# Reading a nanobody interface on a RanBP2-type domain, mutation by mutation

The target is a RanBP2-type domain-containing protein from fabids, and the binder is a nanobody.

Target sequence: MSSRITDDNHWSCEQCTYANVRSATACQMCIRVFTREGNDLVATQKISLAEALSGCTVNLTTLDGRNLTIIVNNVVHPEYEEVVPREGMPLPKDPTKKGNLRIKFNIKFPPRLNADQKSGLKKVLAA

Starting nanobody, the first template: QVQLVESGGGLVQAGGSLRLSCAASGFDIDYGLVRWYRQAPGKEREWVAAIISSLDYTYYADSVKGRFTISRDNAKNTVYLQMNSLKPEDTAVYYCNVEIYHSLNSREQYWGQGTQVTVSA

The predicted pose of the binder on its target:
Amino acid sequence: MSSRITDDNHWSCEQCTYANVRSATACQMCIRVFTREGNDLVATQKISLAEALSGCTVNLTTLDGRNLTIIVNNVVHPEYEEVVPREGMPLPKDPTKKGNLRIKFNIKFPPRLNADQKSGLKKVLAA
Amino acid sequence: QVQLVESGGGLVQAGGSLRLSCAASGFDIDYGLVRWYRQAPGKEREWVAAIISSLDYTYYADSVKGRFTISRDNAKNTVYLQMNSLKPEDTAVYYCNVEIYHSLNSREQYWGQGTQVTVSA
């Protein structure tokens, strides 16, 4: 059953009672971070365009509670995936082997650039 | 408000069994990563088992694999740890932990108060 506790700009999640902004289509507190592709765990990290071009760091906790820091130095294009070996799910036929954790990236572009920013970017990225 | 309450600990003879419960409120266990940890006196807290409820996926530390089973009951919003073939080395305070993600770099963790498990020879 949907429970809607609204002030002018928010709705309350039935699952966790988090007050979400009106524009959210799903609860921001309860967002599932992992999906499954075969034996791989798939996670999506949101990054800025600046991070996509200049590098970023992903910090996560593995299934067994280890802290893992992943430094991405490559230019992250839309199809780029960072593969973390053997941090996925055990294979059904051989539980001593595991699939991978694959990190996909959702790149957030700036909504506007002023003239100085556009000029600077043309200079830096000139081919 | 997220809360976790562990129960089911106690004193048991070696070779015996116990079932621990982690009752969750303030979030739906299908949306979190739930783990059991344990801490013996004078030792660091160690991971025991994990469940991703939405994928029905379980994962275990080598020291408990084959003896412990993590499971869930969504109707009760509760995660269980069935502990069989208990050994004195399993003596510890057992903690339930949930990790709830806003993004990979924006996570919140919640811990229960713990439940004591003592295994006598």

No assay was run: every structure and every effect on binding described here is a model's prediction. Residues are numbered sequentially along each chain, not by an antibody scheme.

## 1. Arg35→Tyr and Asn105→Asp

In the template, the side chain of Arg35 (CDR1) hydrogen-bonds to the target's backbone at Thr62 and Leu63. Asn105 (CDR3) does the same at Thr57 and Asn59, and rests on Val58. Is binding to the target preserved in the Arg35→Tyr, Asn105→Asp variant?

Result: No, it's predicted to be greatly reduced. The model finds no reliable placement for the candidate, so its new contacts can't be read. Tyrosine lacks arginine's charge and much of its hydrogen-bonding capacity, which may contribute, but the two mutations can't be separated. The template stays.

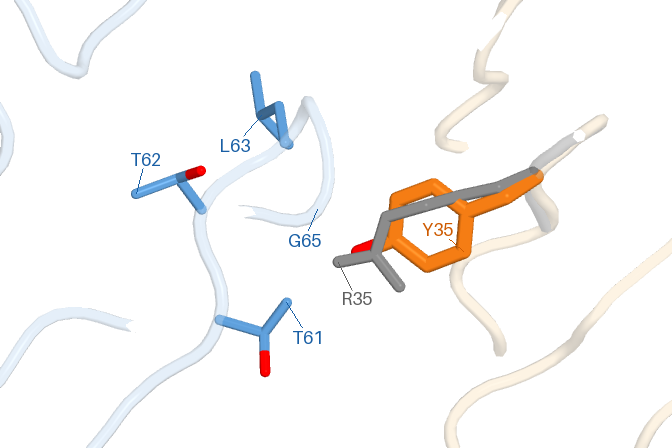
Arg35→Tyr near the target's Thr61, Thr62, Leu63 and Gly65, laid onto the earlier pose, with the old side chain gray, the new one orange and target residues blue. In every panel, a dashed line is a polar contact in that particular model; the discussion ignores those that don't recur across predictions.

## 2. Tyr101→Ile and Asn105→Arg

Tyr101 (CDR3) lies against the target's Val33 and Phe34, and Asn105 has the backbone contacts just described. Would one anticipate the Tyr101→Ile, Asn105→Arg variant to bind the target less well than the template?

Result: Yes, weaker binding is anticipated by the model. Again there is no trustworthy pose, so the contacts can't say which mutation matters or why. The template is unchanged.

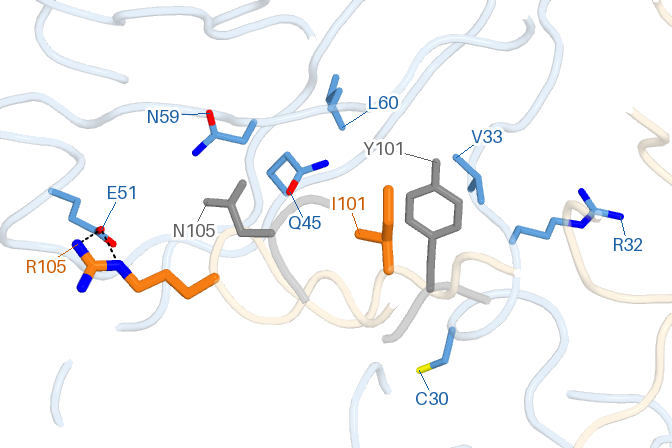
Tyr101→Ile and Asn105→Arg, with the target's Cys30, Arg32, Val33, Gln45, Glu51, Asn59 and Leu60.

## 3. Arg35→Lys and Gln109→Leu

This candidate keeps a positive charge at position 35. Its other mutation is in CDR3, where Gln109 only grazes the target's Thr61. Does Arg35→Lys with Gln109→Leu improve binding to the target?

Result: No, it is predicted to make binding much worse, and the model can't settle on a pose. Lysine has arginine's charge but fewer groups for hydrogen bonding, so charge alone is probably not enough at position 35. A contribution from Gln109→Leu can't be excluded. The template stays.

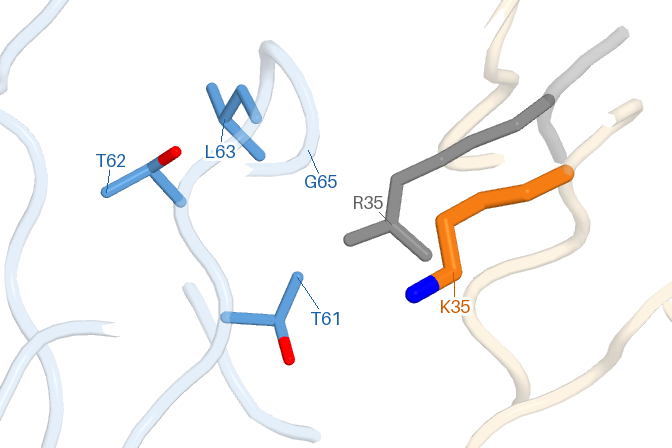
Arg35→Lys beside the target's Thr61, Thr62, Leu63 and Gly65.

## 4. Tyr57→Arg and Asn105→Gly

Tyr57 (CDR2) sits on a largely hydrophobic patch of the target: Leu63, Met89 and Pro90. Glycine at 105 removes the side chain that reaches the target's backbone. Is this binder a worse binder after Tyr57→Arg and Asn105→Gly than the template is?

Result: Yes, it is predicted to bind far worse, with no dependable pose. A charged arginine is likely a poor match for that greasy patch, though the glycine may share the blame. The template carries on unchanged.

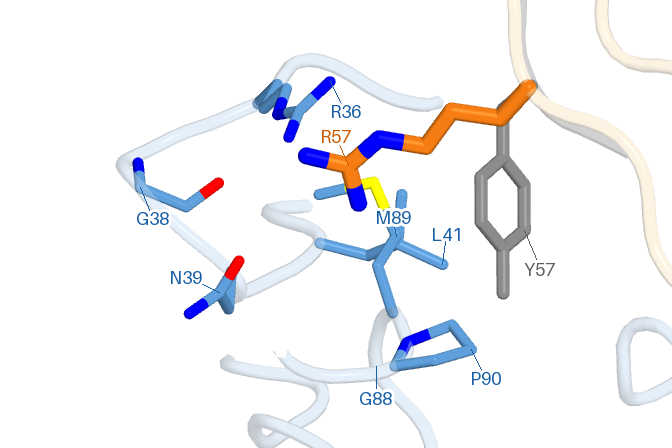
Tyr57→Arg, laid onto the earlier pose, with the target's Arg36, Gly38, Asn39, Leu41, Gly88, Met89 and Pro90.

## 5. Leu55→Ile and Tyr57→Phe

Both mutations are in CDR2. Leu55 makes only light contact with the target's Arg36 and Leu41, while Tyr57 covers Leu63, Met89 and Pro90. I wonder if you could help me understand the effect of Leu55→Ile with Tyr57→Phe on how well the binder recognises the target.

Result: Recognition is predicted to improve. Ile55 now rests on Thr35 and Arg36, Phe57 keeps all three of its predecessor's neighbors, and the binder's Tyr59 gains contact with Leu63. Phenylalanine preserves the aromatic ring without the polar hydroxyl, which plausibly suits this patch, but the pair shares the credit. This candidate becomes the template.

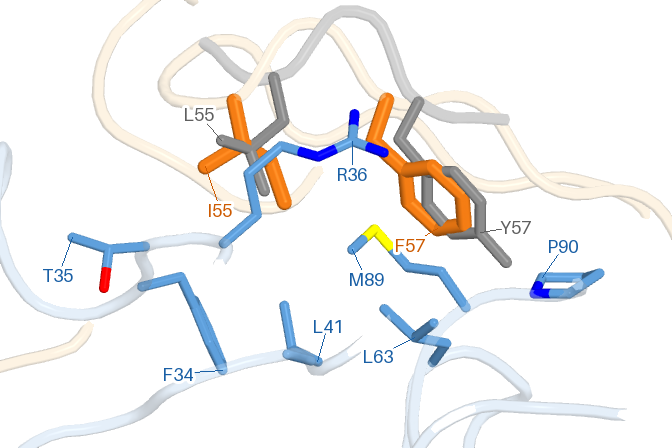
Tyr57→Phe and Leu55→Ile, with the target's Phe34, Thr35, Arg36, Leu41, Leu63, Met89 and Pro90.

## 6. Tyr101→Lys and Ser103→Glu

Both are CDR3 positions. Tyr101 lies on the target's Val33 and Phe34, and Ser103 just brushes Gln45. Might the Tyr101→Lys, Ser103→Glu variant be expected to bind the target more poorly?

Result: No; it should bind much better, according to the model. The pose shifts. Lys101 hydrogen-bonds through its side chain to the backbone of Cys30 and Thr44 and lies along Ile31, Arg32 and Val33, while Glu103 has no steady contact. Elsewhere, Tyr31 gains a hydrogen bond to Gln28, and Arg35 adds contacts with Thr61. In exchange, Glu99 loses its hydrogen bond to Thr61, Leu104 its packing on Gln45, and Arg107 its hydrogen bond to the backbone of Asn59. A long, flexible, charged lysine probably suits this mix of polar backbone and side chains, though the mutations weren't separated. This is the new template.

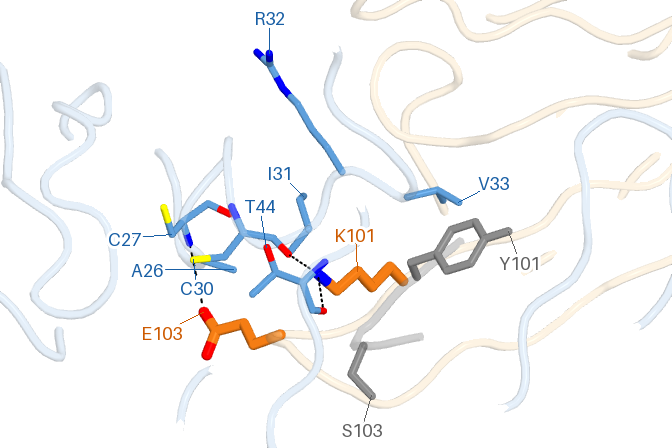
Tyr101→Lys and Ser103→Glu, with the target's Ala26, Cys27, Cys30, Ile31, Arg32, Val33 and Thr44.

## 7. Ala50→Val and Asn105→Gly

Ala50 (CDR2) barely reaches the target's Leu63. In the shifted pose, Asn105 now hydrogen-bonds to Gln45 and to the backbone of Lys46, and packs on both. Is binding to the target preserved in the Ala50→Val, Asn105→Gly variant?

Result: Preserved and improved, by the model's prediction. Val50 makes firm contact with Leu63, as one might expect of a larger hydrophobic side chain. Gly105 touches nothing steadily, Ile52 loses Phe34, and Arg107 no longer packs on Val33. Why losing asparagine's contacts is tolerated isn't clear from the structure. The template now carries both mutations.

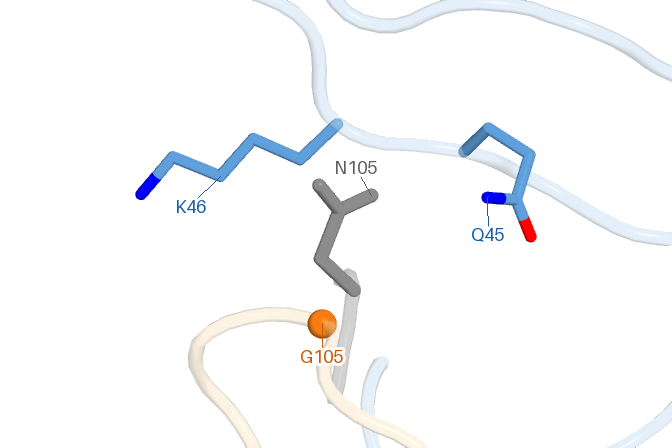
Asn105→Gly beside the target's Gln45 and Lys46.

## 8. Lys101→Met and Leu104→Glu

Lys101 has the backbone hydrogen bonds and packing gained earlier. Leu104, also in CDR3, only skims the target's Lys46. Would one anticipate the Lys101→Met, Leu104→Glu variant to bind the target less well than the template?

Result: No, comparable binding is anticipated by the model. Met101 keeps Ile31 and Val33 but loses the hydrogen bonds and Arg32; Glu104 still skims Lys46. Arg107 also loses its hydrogen bond to the backbone of Val33. Methionine is long and flexible like lysine, which may let it fill the same space. With no predicted gain, the template stays.

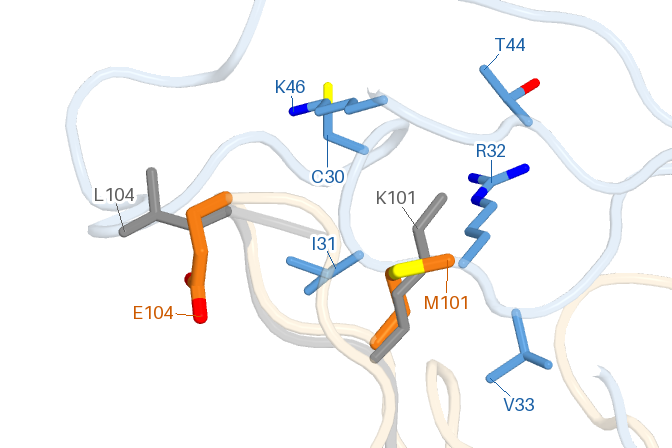
Lys101→Met and Leu104→Glu, with the target's Cys30, Ile31, Arg32, Val33, Thr44 and Lys46.

## 9. Lys101→Tyr and Gln109→Thr

This candidate returns the starting tyrosine to position 101. It also shortens Gln109, which in the current pose hydrogen-bonds to the target's Thr61. Does Lys101→Tyr with Gln109→Thr improve binding to the target?

Result: No, it is predicted to make binding much worse. The pose shifts again: Tyr101 finds Arg32, Leu60 and Thr61, including hydrogen bonds, but Thr109 holds nothing steadily. Ser54 and Glu99 swap contacts, and Leu33 loses the target's Val33. A bulky, rigid ring may fit less well here than the slender chains of lysine or methionine, although the Gln109 change is also in play. The template is kept.

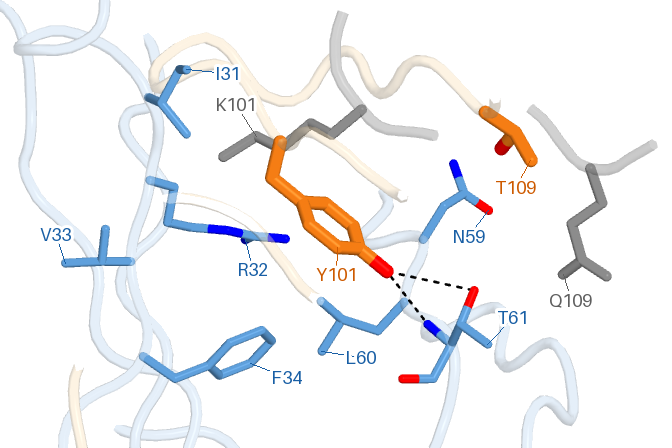
Lys101→Tyr and Gln109→Thr, with the target's Ile31, Arg32, Val33, Phe34, Asn59, Leu60 and Thr61.

## 10. Leu33→Lys and Phe57→Tyr

The binder's Leu33 (CDR1) packs against the target's Val33 and Phe34. Phe57 covers Leu63, Met89 and Pro90, and here regains its hydroxyl. Is this binder a worse binder after Leu33→Lys and Phe57→Tyr than the template is?

Result: Yes, it is predicted to bind far worse, and no pose can be trusted. Placing a charge against two hydrophobic residues is a likely problem, but Phe57→Tyr isn't cleared. The template remains.

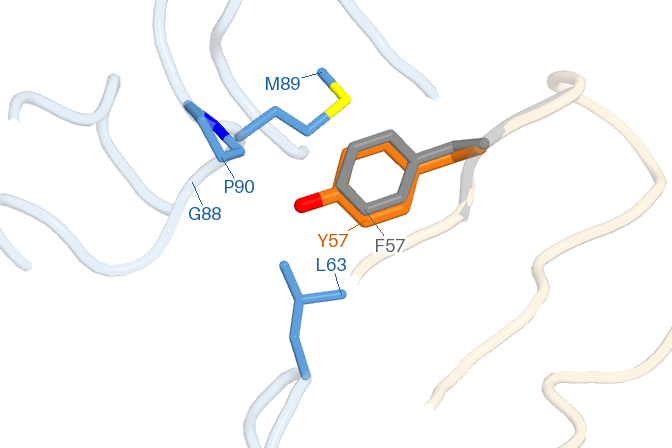
Phe57→Tyr, laid onto the earlier pose, with the target's Leu63, Gly88, Met89 and Pro90.

## 11. Arg35→Thr and Ser54→Tyr

Arg35 now hydrogen-bonds to the backbone of the target's Thr61, Thr62 and Leu63. Ser54 (CDR2) rests on Arg32. I wonder if you could help me understand the effect of Arg35→Thr with Ser54→Tyr on how well the binder recognises the target.

Result: Recognition is predicted to suffer badly. Tyr54 gains Phe34 and hydrogen bonds to the backbone of Val33 and Phe34, yet Thr35 makes no steady contact. Tyr59 loses Leu63 and its hydrogen bond to Lys98, and Lys101 loses its bond to Cys30. Threonine is probably too short to do arginine's job. The template stands.

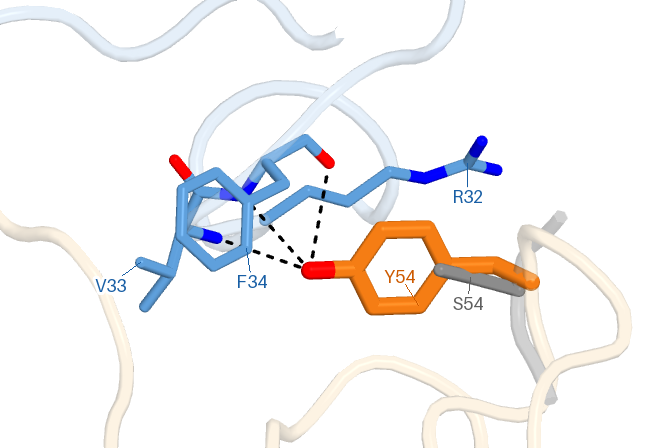
Ser54→Tyr, with the target's Arg32, Val33 and Phe34.

## 12. Tyr31→Gln and Ser54→Val

Tyr31 (CDR1) hydrogen-bonds to the target's Gln28 and packs on it and Ile31. Ser54 again starts on Arg32. Might the Tyr31→Gln, Ser54→Val variant be expected to bind the target more poorly?

Result: No; binding should be similar, the model suggests. Gln31 keeps the hydrogen bond but not the packing, and Val54 still rests on Arg32. The backbone of Ile55 gains a hydrogen bond to Arg36. Retaining the main polar contact may be enough at position 31. Nothing is carried forward.

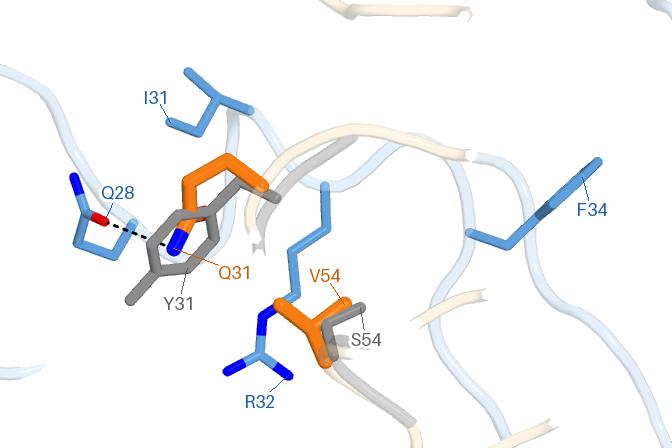
Tyr31→Gln and Ser54→Val, with the target's Gln28, Ile31, Arg32 and Phe34.

## 13. Leu33→Phe and Arg35→Lys

These CDR1 neighbors play different roles: Leu33 packs on the target's Val33 and Phe34, and Arg35 bonds to the Thr61–Leu63 backbone. Is binding to the target preserved in the Leu33→Phe, Arg35→Lys variant?

Result: No, it's predicted to be greatly reduced. Phe33 spreads onto Thr61 and Thr62 as well, but Lys35 retains only packing on Thr61. Trp47 loses its hydrogen bond to the backbone of Leu63, and Tyr59 loses Leu63 and Lys98. Lysine's poorer hydrogen-bonding capacity is a plausible cause, though the larger Phe33 may contribute. The template stays.

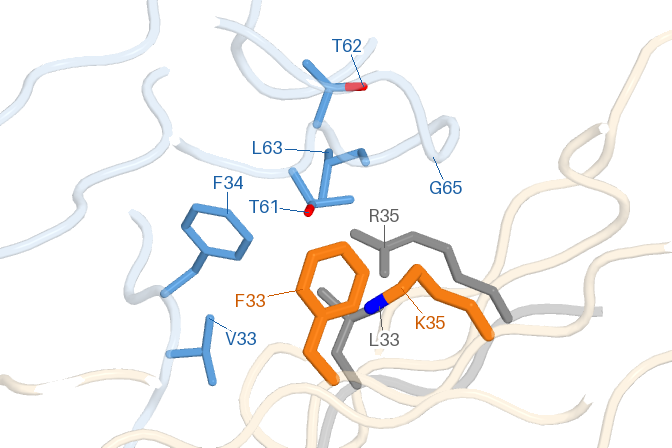
Leu33→Phe and Arg35→Lys, with the target's Val33, Phe34, Thr61, Thr62, Leu63 and Gly65.

## 14. Phe57→Tyr and Arg107→Asn

Phe57 covers its usual hydrophobic patch, while Arg107 (CDR3) hydrogen-bonds to the backbone of the target's Val33 and packs on Leu60. Would one anticipate the Phe57→Tyr, Arg107→Asn variant to bind the target less well than the template?

Result: Yes, weaker binding is anticipated by the model. Tyr57 keeps Leu63 and Met89 but loses Pro90, and Asn107 merely grazes Val33. The shorter asparagine probably can't span arginine's contacts, but the effects of the two mutations remain mixed. The template is retained.

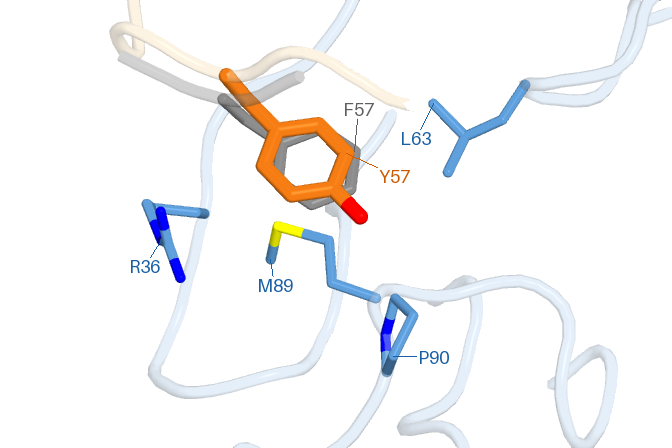
Phe57→Tyr, with the target's Arg36, Leu63, Met89 and Pro90.

## 15. Ser54→Asp and Arg107→Tyr

Ser54 sits on the target's Arg32, so aspartate places a negative charge beside a positive one. Arg107 has the contacts just described. Does Ser54→Asp with Arg107→Tyr improve binding to the target?

Result: No, it is predicted to make binding worse. Asp54 does form a salt bridge with Arg32, and Tyr107 packs on Val33 and Leu60 while hydrogen-bonding to Gln45 and the backbone of Thr44. Against that, Tyr31 loses its hydrogen bond to Gln28, Ile55 loses Thr35, and Lys101 loses its bond to Cys30. The contacts alone don't explain the balance. The template is unchanged.

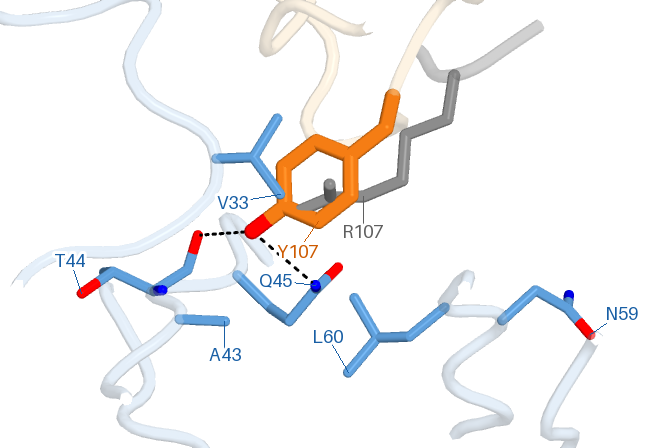
Arg107→Tyr, with the target's Val33, Ala43, Thr44, Gln45, Asn59 and Leu60.

## The best design

The candidate from trial 7 is the overall best, predicted to bind far better than the starting nanobody. It carries Ala50→Val, Leu55→Ile, Tyr57→Phe, Tyr101→Lys, Ser103→Glu and Asn105→Gly.

Final nanobody: QVQLVESGGGLVQAGGSLRLSCAASGFDIDYGLVRWYRQAPGKEREWVAVIISSIDFTYYADSVKGRFTISRDNAKNTVYLQMNSLKPEDTAVYYCNVEIKHELGSREQYWGQGTQVTVSA

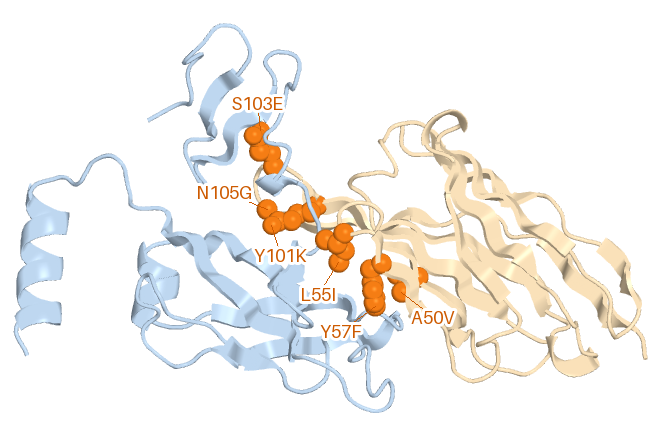
The final complex, with the target pale blue, the binder pale orange and the side chains that differ from the start shown as orange spheres.

## What this target wants from a binder

The predictions favor arginine at position 35, hydrogen-bonding to the target's Thr61–Leu63 backbone. Tyrosine, lysine and threonine all appear there in much weaker candidates, always alongside a second mutation. Arginine is also favored at 107, where asparagine and tyrosine both come with losses, again in pairs.

Around the target's Leu63, Met89 and Pro90, the predictions favor hydrophobic side chains: phenylalanine at 57 and valine at 50. Arginine at 57 is best avoided; tyrosine is workable in the starting design, but returning to it never accompanies a gain. Leucine at 33 suits the target's Val33 and Phe34, and lysine there looks risky. Isoleucine at 55 belongs to a favorable pair.

Position 101 seems to want a long, flexible side chain: lysine is in the best design, and methionine looks comparable. Keeping glutamine at 109, near Thr61, is the cautious choice, since both replacements appear in much weaker pairs.

Some positions look more forgiving. Glutamine at 31 and valine at 54 together cost little, and glycine at 105 is accepted in the final pose. The broader caution is that new contacts, even a salt bridge, don't guarantee a predicted gain if they come with the loss of established ones.